The target was a DinB family protein from Actinomycetes.

Target sequence: MADLDLKAELLTALRTARAAMLATLDGLSEYDRRRPLTASGTNLLGLVKHLAGLEYGYLGNTFGRDRYASPTWFRGDLSTEIDMWATPDESTEHIAATYRAACTHADATVAALDLDSPGSVAHWDAGHRGTTLGGILVLMVAETARHAGHADILREQIDDLPGAAVPDALRRTVQAAADPFRAPTA

Starting minibinder sequence: MKKLEVLASDEQDGIYSFALTDGENEMAVVADKDGNIIPHPFPEFEELVKEYAEQILEIAKEINS

Co-folded model of the target and the binder:
Amino acid sequence: MADLDLKAELLTALRTARAAMLATLDGLSEYDRRRPLTASGTNLLGLVKHLAGLEYGYLGNTFGRDRYASPTWFRGDLSTEIDMWATPDESTEHIAATYRAACTHADATVAALDLDSPGSVAHWDAGHRGTTLGGILVLMVAETARHAGHADILREQIDDLPGAAVPDALRRTVQAAADPFRAPTA
Amino acid sequence: MKKLEVLASDEQDGIYSFALTDGENEMAVVADKDGNIIPHPFPEFEELVKEYAEQILEIAKEINS
């Protein structure tokens, strides 16, 4: 039987992505949780911290739920990208708790509203700031799942797991298929 | 002192989180299975958490039961 409660389906998708994001931290050293894993500086704790800000902003501020305790950095100048990395004074426990708190605050917003409830995103382009809970839930599922997917790949690069689900044979096949396209030697 | 109302709660792996209101402001707190508040980074709200500590502990016990 089809369950036609779209709000519940979107919330389930969001909660699944949130859990996937947090799970990427399990069993890692503090160094591996924090270090840049790409040339642009992407790192696991930064992804969690950034997503905490999105939960408060999109699923709080957007709908007038802006009278809450939040991290100082969230209310500050984000042009410095402070939301993209953990300072040495911010423990993993602190950042994970901040994210869990943000998510539960966001869930209260979802519970209080309908999919067509109007909201406004202050940092969107003028004349285009209007939205709905449904629109924001789609956005949040996409953002959270995308970053969780990034984190899954980053975690694989950290982990050299014996018996990983990706077999050695596939890796060799993919490499062999790509090799004819190598740039010519000068 | 005002009574806290629970707006939402969640549990994962023995970690509990609650979105709470006192009617004027909202807060979300995270506690372990024993009800200890996992540190929050908001010094201006530390006194508020202390003020409501007994209610937060009771809420954590009720949700865990």

All structures and binding outcomes here were computed, not measured.

## Mutant 1: Pro41Gln and Phe45Trp

Replacing binder Pro41 with Gln and Phe45 with Trp improved predicted binding. Loop residue Pro41 had rested against target His94; glutamine also reached target Pro71 and hydrogen-bonded to Trp73, Glu90 and Thr98. In the binder's helix, Phe45 had contacted target Ala69, whereas tryptophan only grazed Arg67. Neither replacement was tested alone, and both entered the baseline, the best design so far.

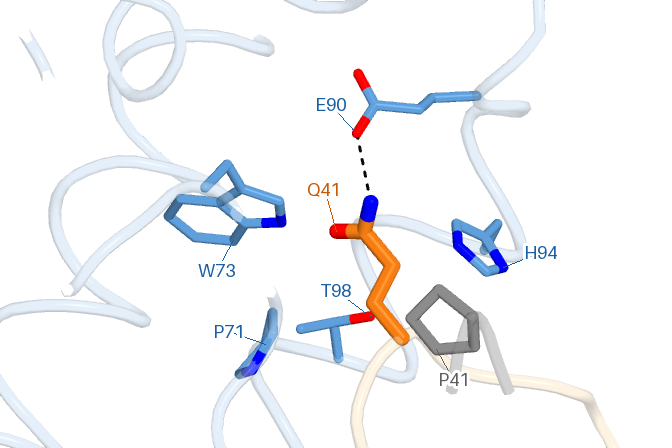
Pro41Gln, with the old side chain gray, the new one orange, and target Pro71, Trp73, Glu90, His94 and Thr98 blue. Here and below, any dashes link polar atoms that lie close in one sampled model; only those that persist from model to model count as bonds in the text.

## Mutant 2: Gln41Gly and Glu44Lys

With Gln41Gly and Glu44Lys, computed binding went up. Glycine gave up glutamine's side-chain contacts, but its backbone hydrogen-bonded to target Thr72 and Thr98. Helix residue Glu44 had lacked a steady partner, while lysine lay against target Ala69. Glutamine's reach was apparently dispensable, and both replacements were carried forward.

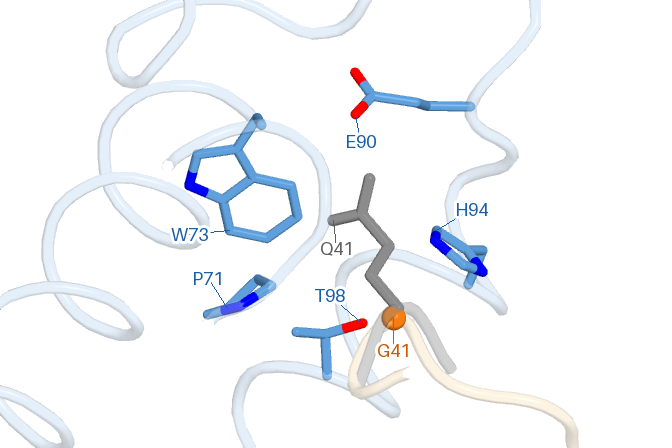
Gln41Gly beside target Pro71, Trp73, His94 and Thr98.

## Mutant 3: Pro39Lys and His40Ser

Pro39Lys with His40Ser was predicted to be severely damaging. In the binder's loop, Pro39 had brushed target His94 and Ala97, and His40 had covered target Ala97, Thr98 and Ala101. The mutant could not be placed reliably, perhaps because it lost proline's rigidity, histidine's packing, or both.

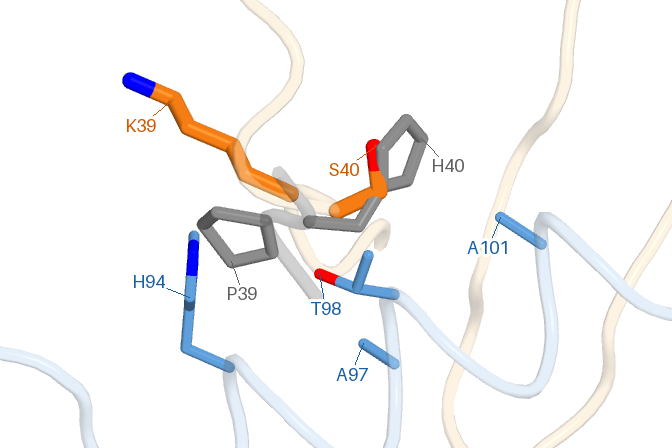
Pro39Lys and His40Ser on the earlier pose, near target His94, Ala97, Thr98 and Ala101.

## Mutant 4: Ser9Glu

The predicted effect of Ser9Glu was positive. On the binder's first strand, Ser9 had made a backbone hydrogen bond to target Arg15; glutamate only skimmed Arg15 and Thr104. The benefit may have been indirect: binder Ser17 and Pro39 gained hydrogen bonds to target Thr104 and His94, respectively, and binder Val30 settled against target Ala101. This mutant became the baseline.

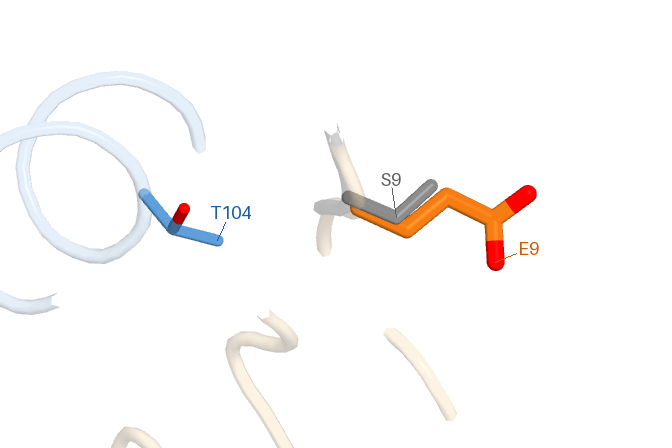
Ser9Glu near target Thr104.

## Mutant 5: Gln12Leu and Glu26Tyr

Gln12Leu and Glu26Tyr sharply reduced predicted binding. On the first strand, Gln12 had hydrogen-bonded to the backbone of target Ala19; on the third, Glu26 had formed a salt bridge with target Arg65. Leucine's side chain cannot hydrogen-bond and tyrosine is uncharged, which may explain why no dependable complex emerged.

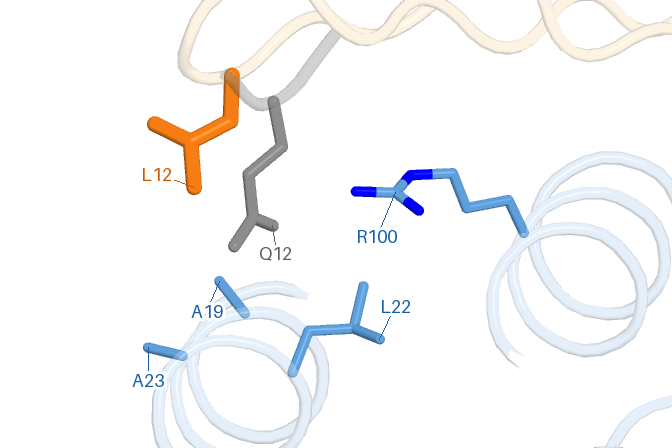
Gln12Leu on the earlier pose, with target Ala19, Leu22, Ala23 and Arg100.

## Mutant 6: Gly41Met and Trp45Asp

The Gly41Met and Trp45Asp mutant was predicted to bind far more weakly. In the current baseline, Gly41 made only glancing contact, while Trp45 lay against target Tyr56, Asp66, Ala69, Ala101 and His105, hydrogen-bonding to Asp66. Aspartate kept none of this. Methionine added packing around target Trp73, His94 and Ile95, evidently without compensating.

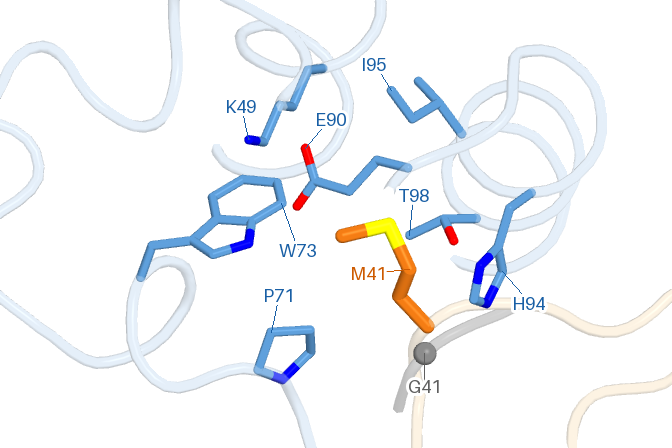
Gly41Met among target Trp73, Glu90, His94, Ile95 and Thr98.

## Mutant 7: Gln12Val and Phe18His

Computed binding went down steeply with Gln12Val and Phe18His. Valine still touched target Ala19 and gained a backbone hydrogen bond to target Arg100, but lost glutamine's bond. On the second strand, both Phe18 and His18 merely grazed target Thr104. The contacts gained with Ser9Glu also vanished, suggesting a disturbance that either replacement could have caused.

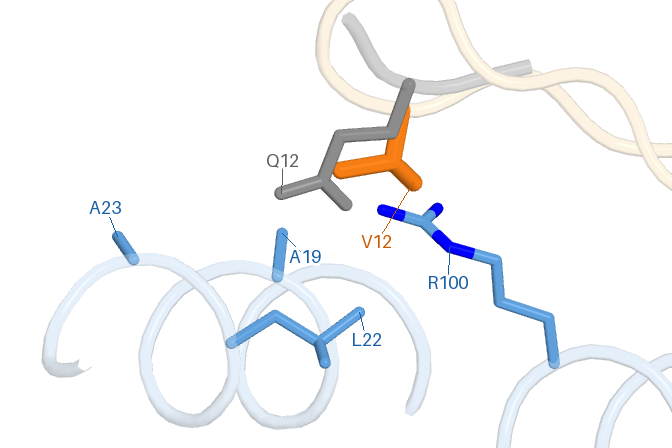
Gln12Val beside target Ala19, Leu22, Ala23 and Arg100.

## Mutant 8: Gln12Glu and His40Val

Gln12Glu with His40Val had a strongly negative predicted effect. Glutamate lost hold of target Ala19, possibly because it lacks glutamine's side-chain hydrogen-bond donor. His40 had contacted target Ala97 and Ala101, with a backbone hydrogen bond to Thr98; valine retained only the Ala97 contact, and the binder shifted.

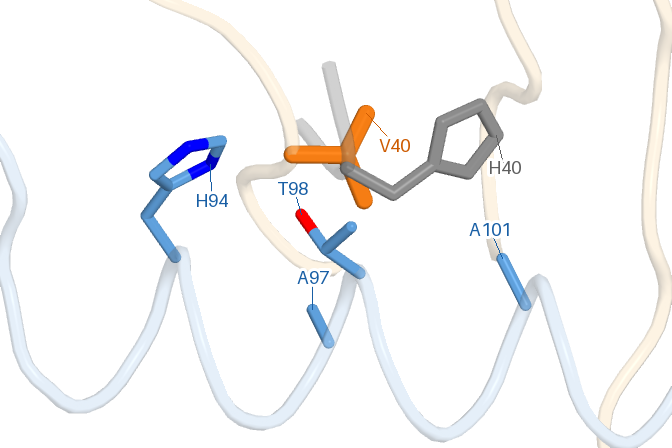
His40Val with target His94, Ala97, Thr98 and Ala101.

## Mutant 9: Ala19Gln and Glu26Asn

Binder replacements Ala19Gln and Glu26Asn greatly reduced predicted binding, leaving no trustworthy placement. The binder's Ala19, on its second strand, had sat against target Thr104, where glutamine may have been too bulky. Neutral asparagine could not preserve the salt bridge to target Arg65.

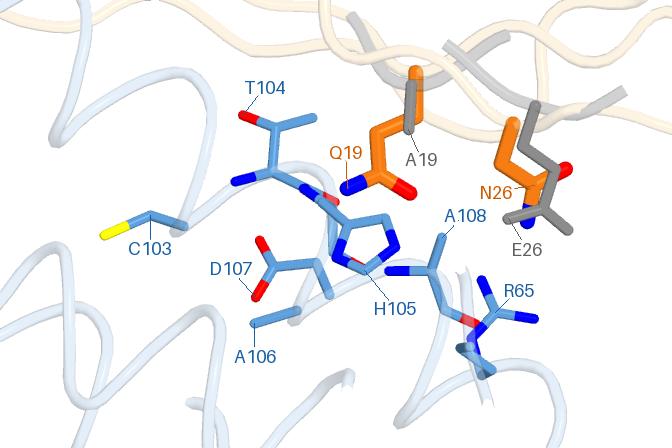
Ala19Gln and Glu26Asn on the earlier pose, near target Arg65, Thr104 and His105.

## Mutant 10: Trp45Asp

Alone, Trp45Asp was predicted to be damaging. Aspartate again abandoned the patch that tryptophan had covered, and binder Lys44 lost its salt bridge to target Asp66. A short acid probably suited this partly nonpolar, partly acidic surface poorly. The decline was smaller than in mutant 6, suggesting that Met41 had added harm there despite its contacts.

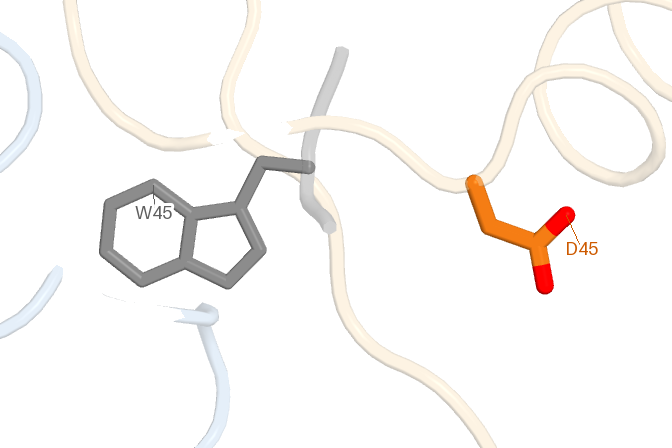
Trp45Asp, with the old binder laid onto the new pose.

## Mutant 11: Ile38Val

Ile38Val sent computed binding down sharply. Loop residue Ile38 had nestled against target Glu93 and Ala97; valine, just one carbon smaller, found no stable contact. The binder moved, and its Gln12 left target Ala19. Isoleucine's extra reach seemed to help seat the whole interface.

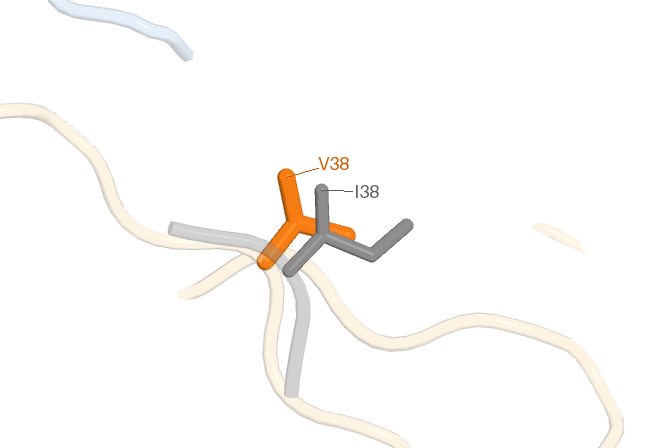
Ile38Val, with the old binder superimposed on the new pose.

## Mutant 12: Ile38Lys and Phe42Thr

Together, Ile38Lys and Phe42Thr were predicted to be highly damaging. Lysine formed a salt bridge with target Glu93 but lost Ala97. Loop residue Phe42 had fitted among target Tyr56, Ala69, Ser70, Pro71, Thr98, Ala101 and Ala102, whereas threonine only hydrogen-bonded to the backbone of target Tyr68. The new polar contacts apparently could not replace that packing.

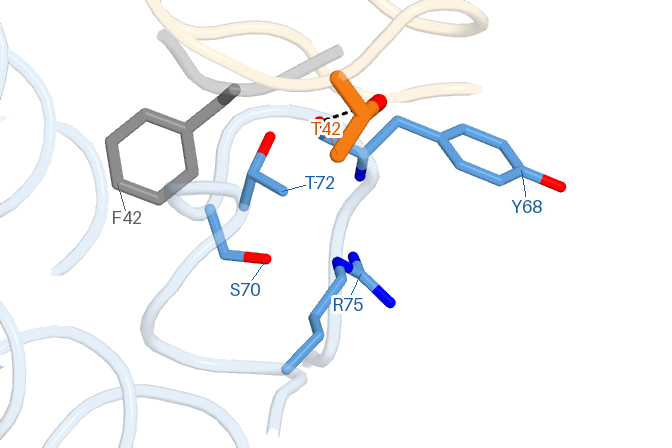
Phe42Thr on the new pose, near target Tyr68, Ser70, Thr72 and Arg75.

## Mutant 13: Ala28Leu and His40Met

With Ala28Leu and His40Met, predicted binding was much reduced, and the binder's position became uncertain. Ala28, on the third strand, and His40 had both met target Ala101. Leucine may have crowded this spot, or methionine may have substituted poorly for a flat ring.

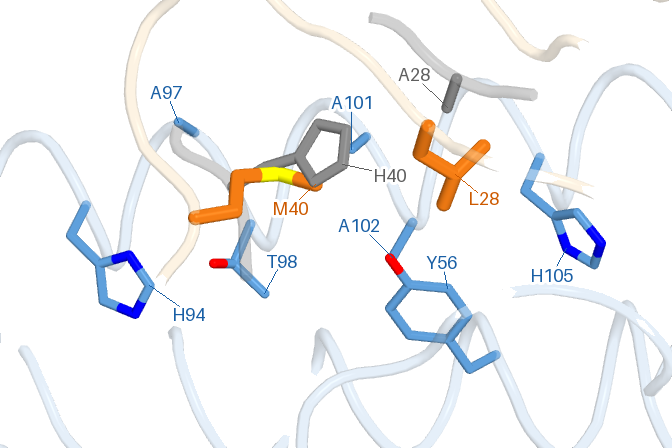
Ala28Leu and His40Met near target Tyr56, Ala97, Ala101 and His105.

## Mutant 14: Ala8Tyr and Phe42Leu

The Ala8Tyr and Phe42Leu mutant was predicted to bind much more weakly. On the first strand, tyrosine kept alanine's contacts with target Asp107 and Ala108 and added Ala111. Leucine only brushed target Thr98, Ala101 and Ala102, and the binder shifted. Underfilling phenylalanine's site was a plausible cause, though tyrosine's bulk could have contributed.

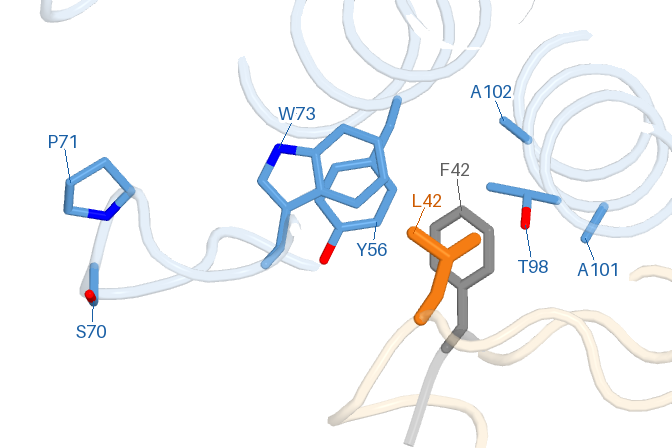
Phe42Leu among target Tyr56, Pro71, Thr98, Ala101 and Ala102.

## Mutant 15: Glu26Lys

The predicted effect of Glu26Lys was strongly negative, and no reliable arrangement was found. Reversing the charge presumably turned attraction to target Arg65 into repulsion. Mutants 5 and 9 also fitted a need for this acid, although each carried another replacement.

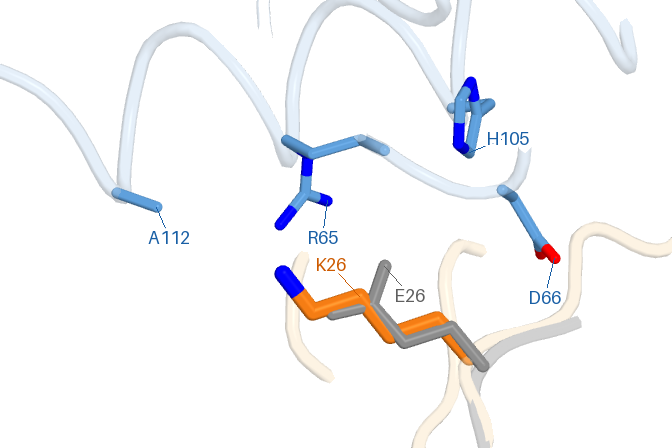
Glu26Lys on the earlier pose, near target Arg65, Asp66 and His105.

## What the predictions favored

The best design was mutant 4, carrying Ser9Glu, Pro41Gly, Glu44Lys and Phe45Trp. It was predicted to bind far more tightly than the start, with a confidently modelled interface.

Final sequence: MKKLEVLAEDEQDGIYSFALTDGENEMAVVADKDGNIIPHGFPKWEELVKEYAEQILEIAKEINS

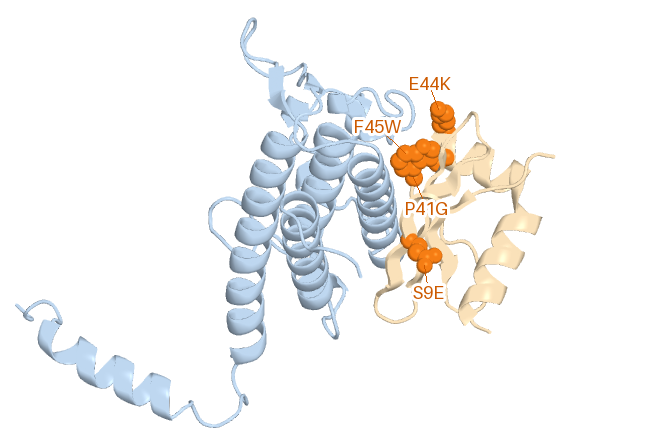
The final complex, with the target pale blue, the binder pale orange and side chains differing from the start as orange spheres.

Single replacements gave the clearest guidance. The predictions favored an acid at binder position 26 facing target Arg65, isoleucine at 38 against target Glu93 and Ala97, a large aromatic at 45 near target Tyr56 and Asp66, and glutamate over serine at 9.

Paired replacements suggested, less firmly, keeping binder Phe42 and His40 for ring packing around target Ala101, Gln12 for hydrogen bonding to the target backbone, Lys44 opposite target Asp66, and small residues at binder positions 8, 19, 28 and 41.

The predictions disfavored removing the binder's negative charge at 26, shrinking its hydrophobic anchors at 38, 42 and 45, and probably adding bulk where its strands lay close against the target helix.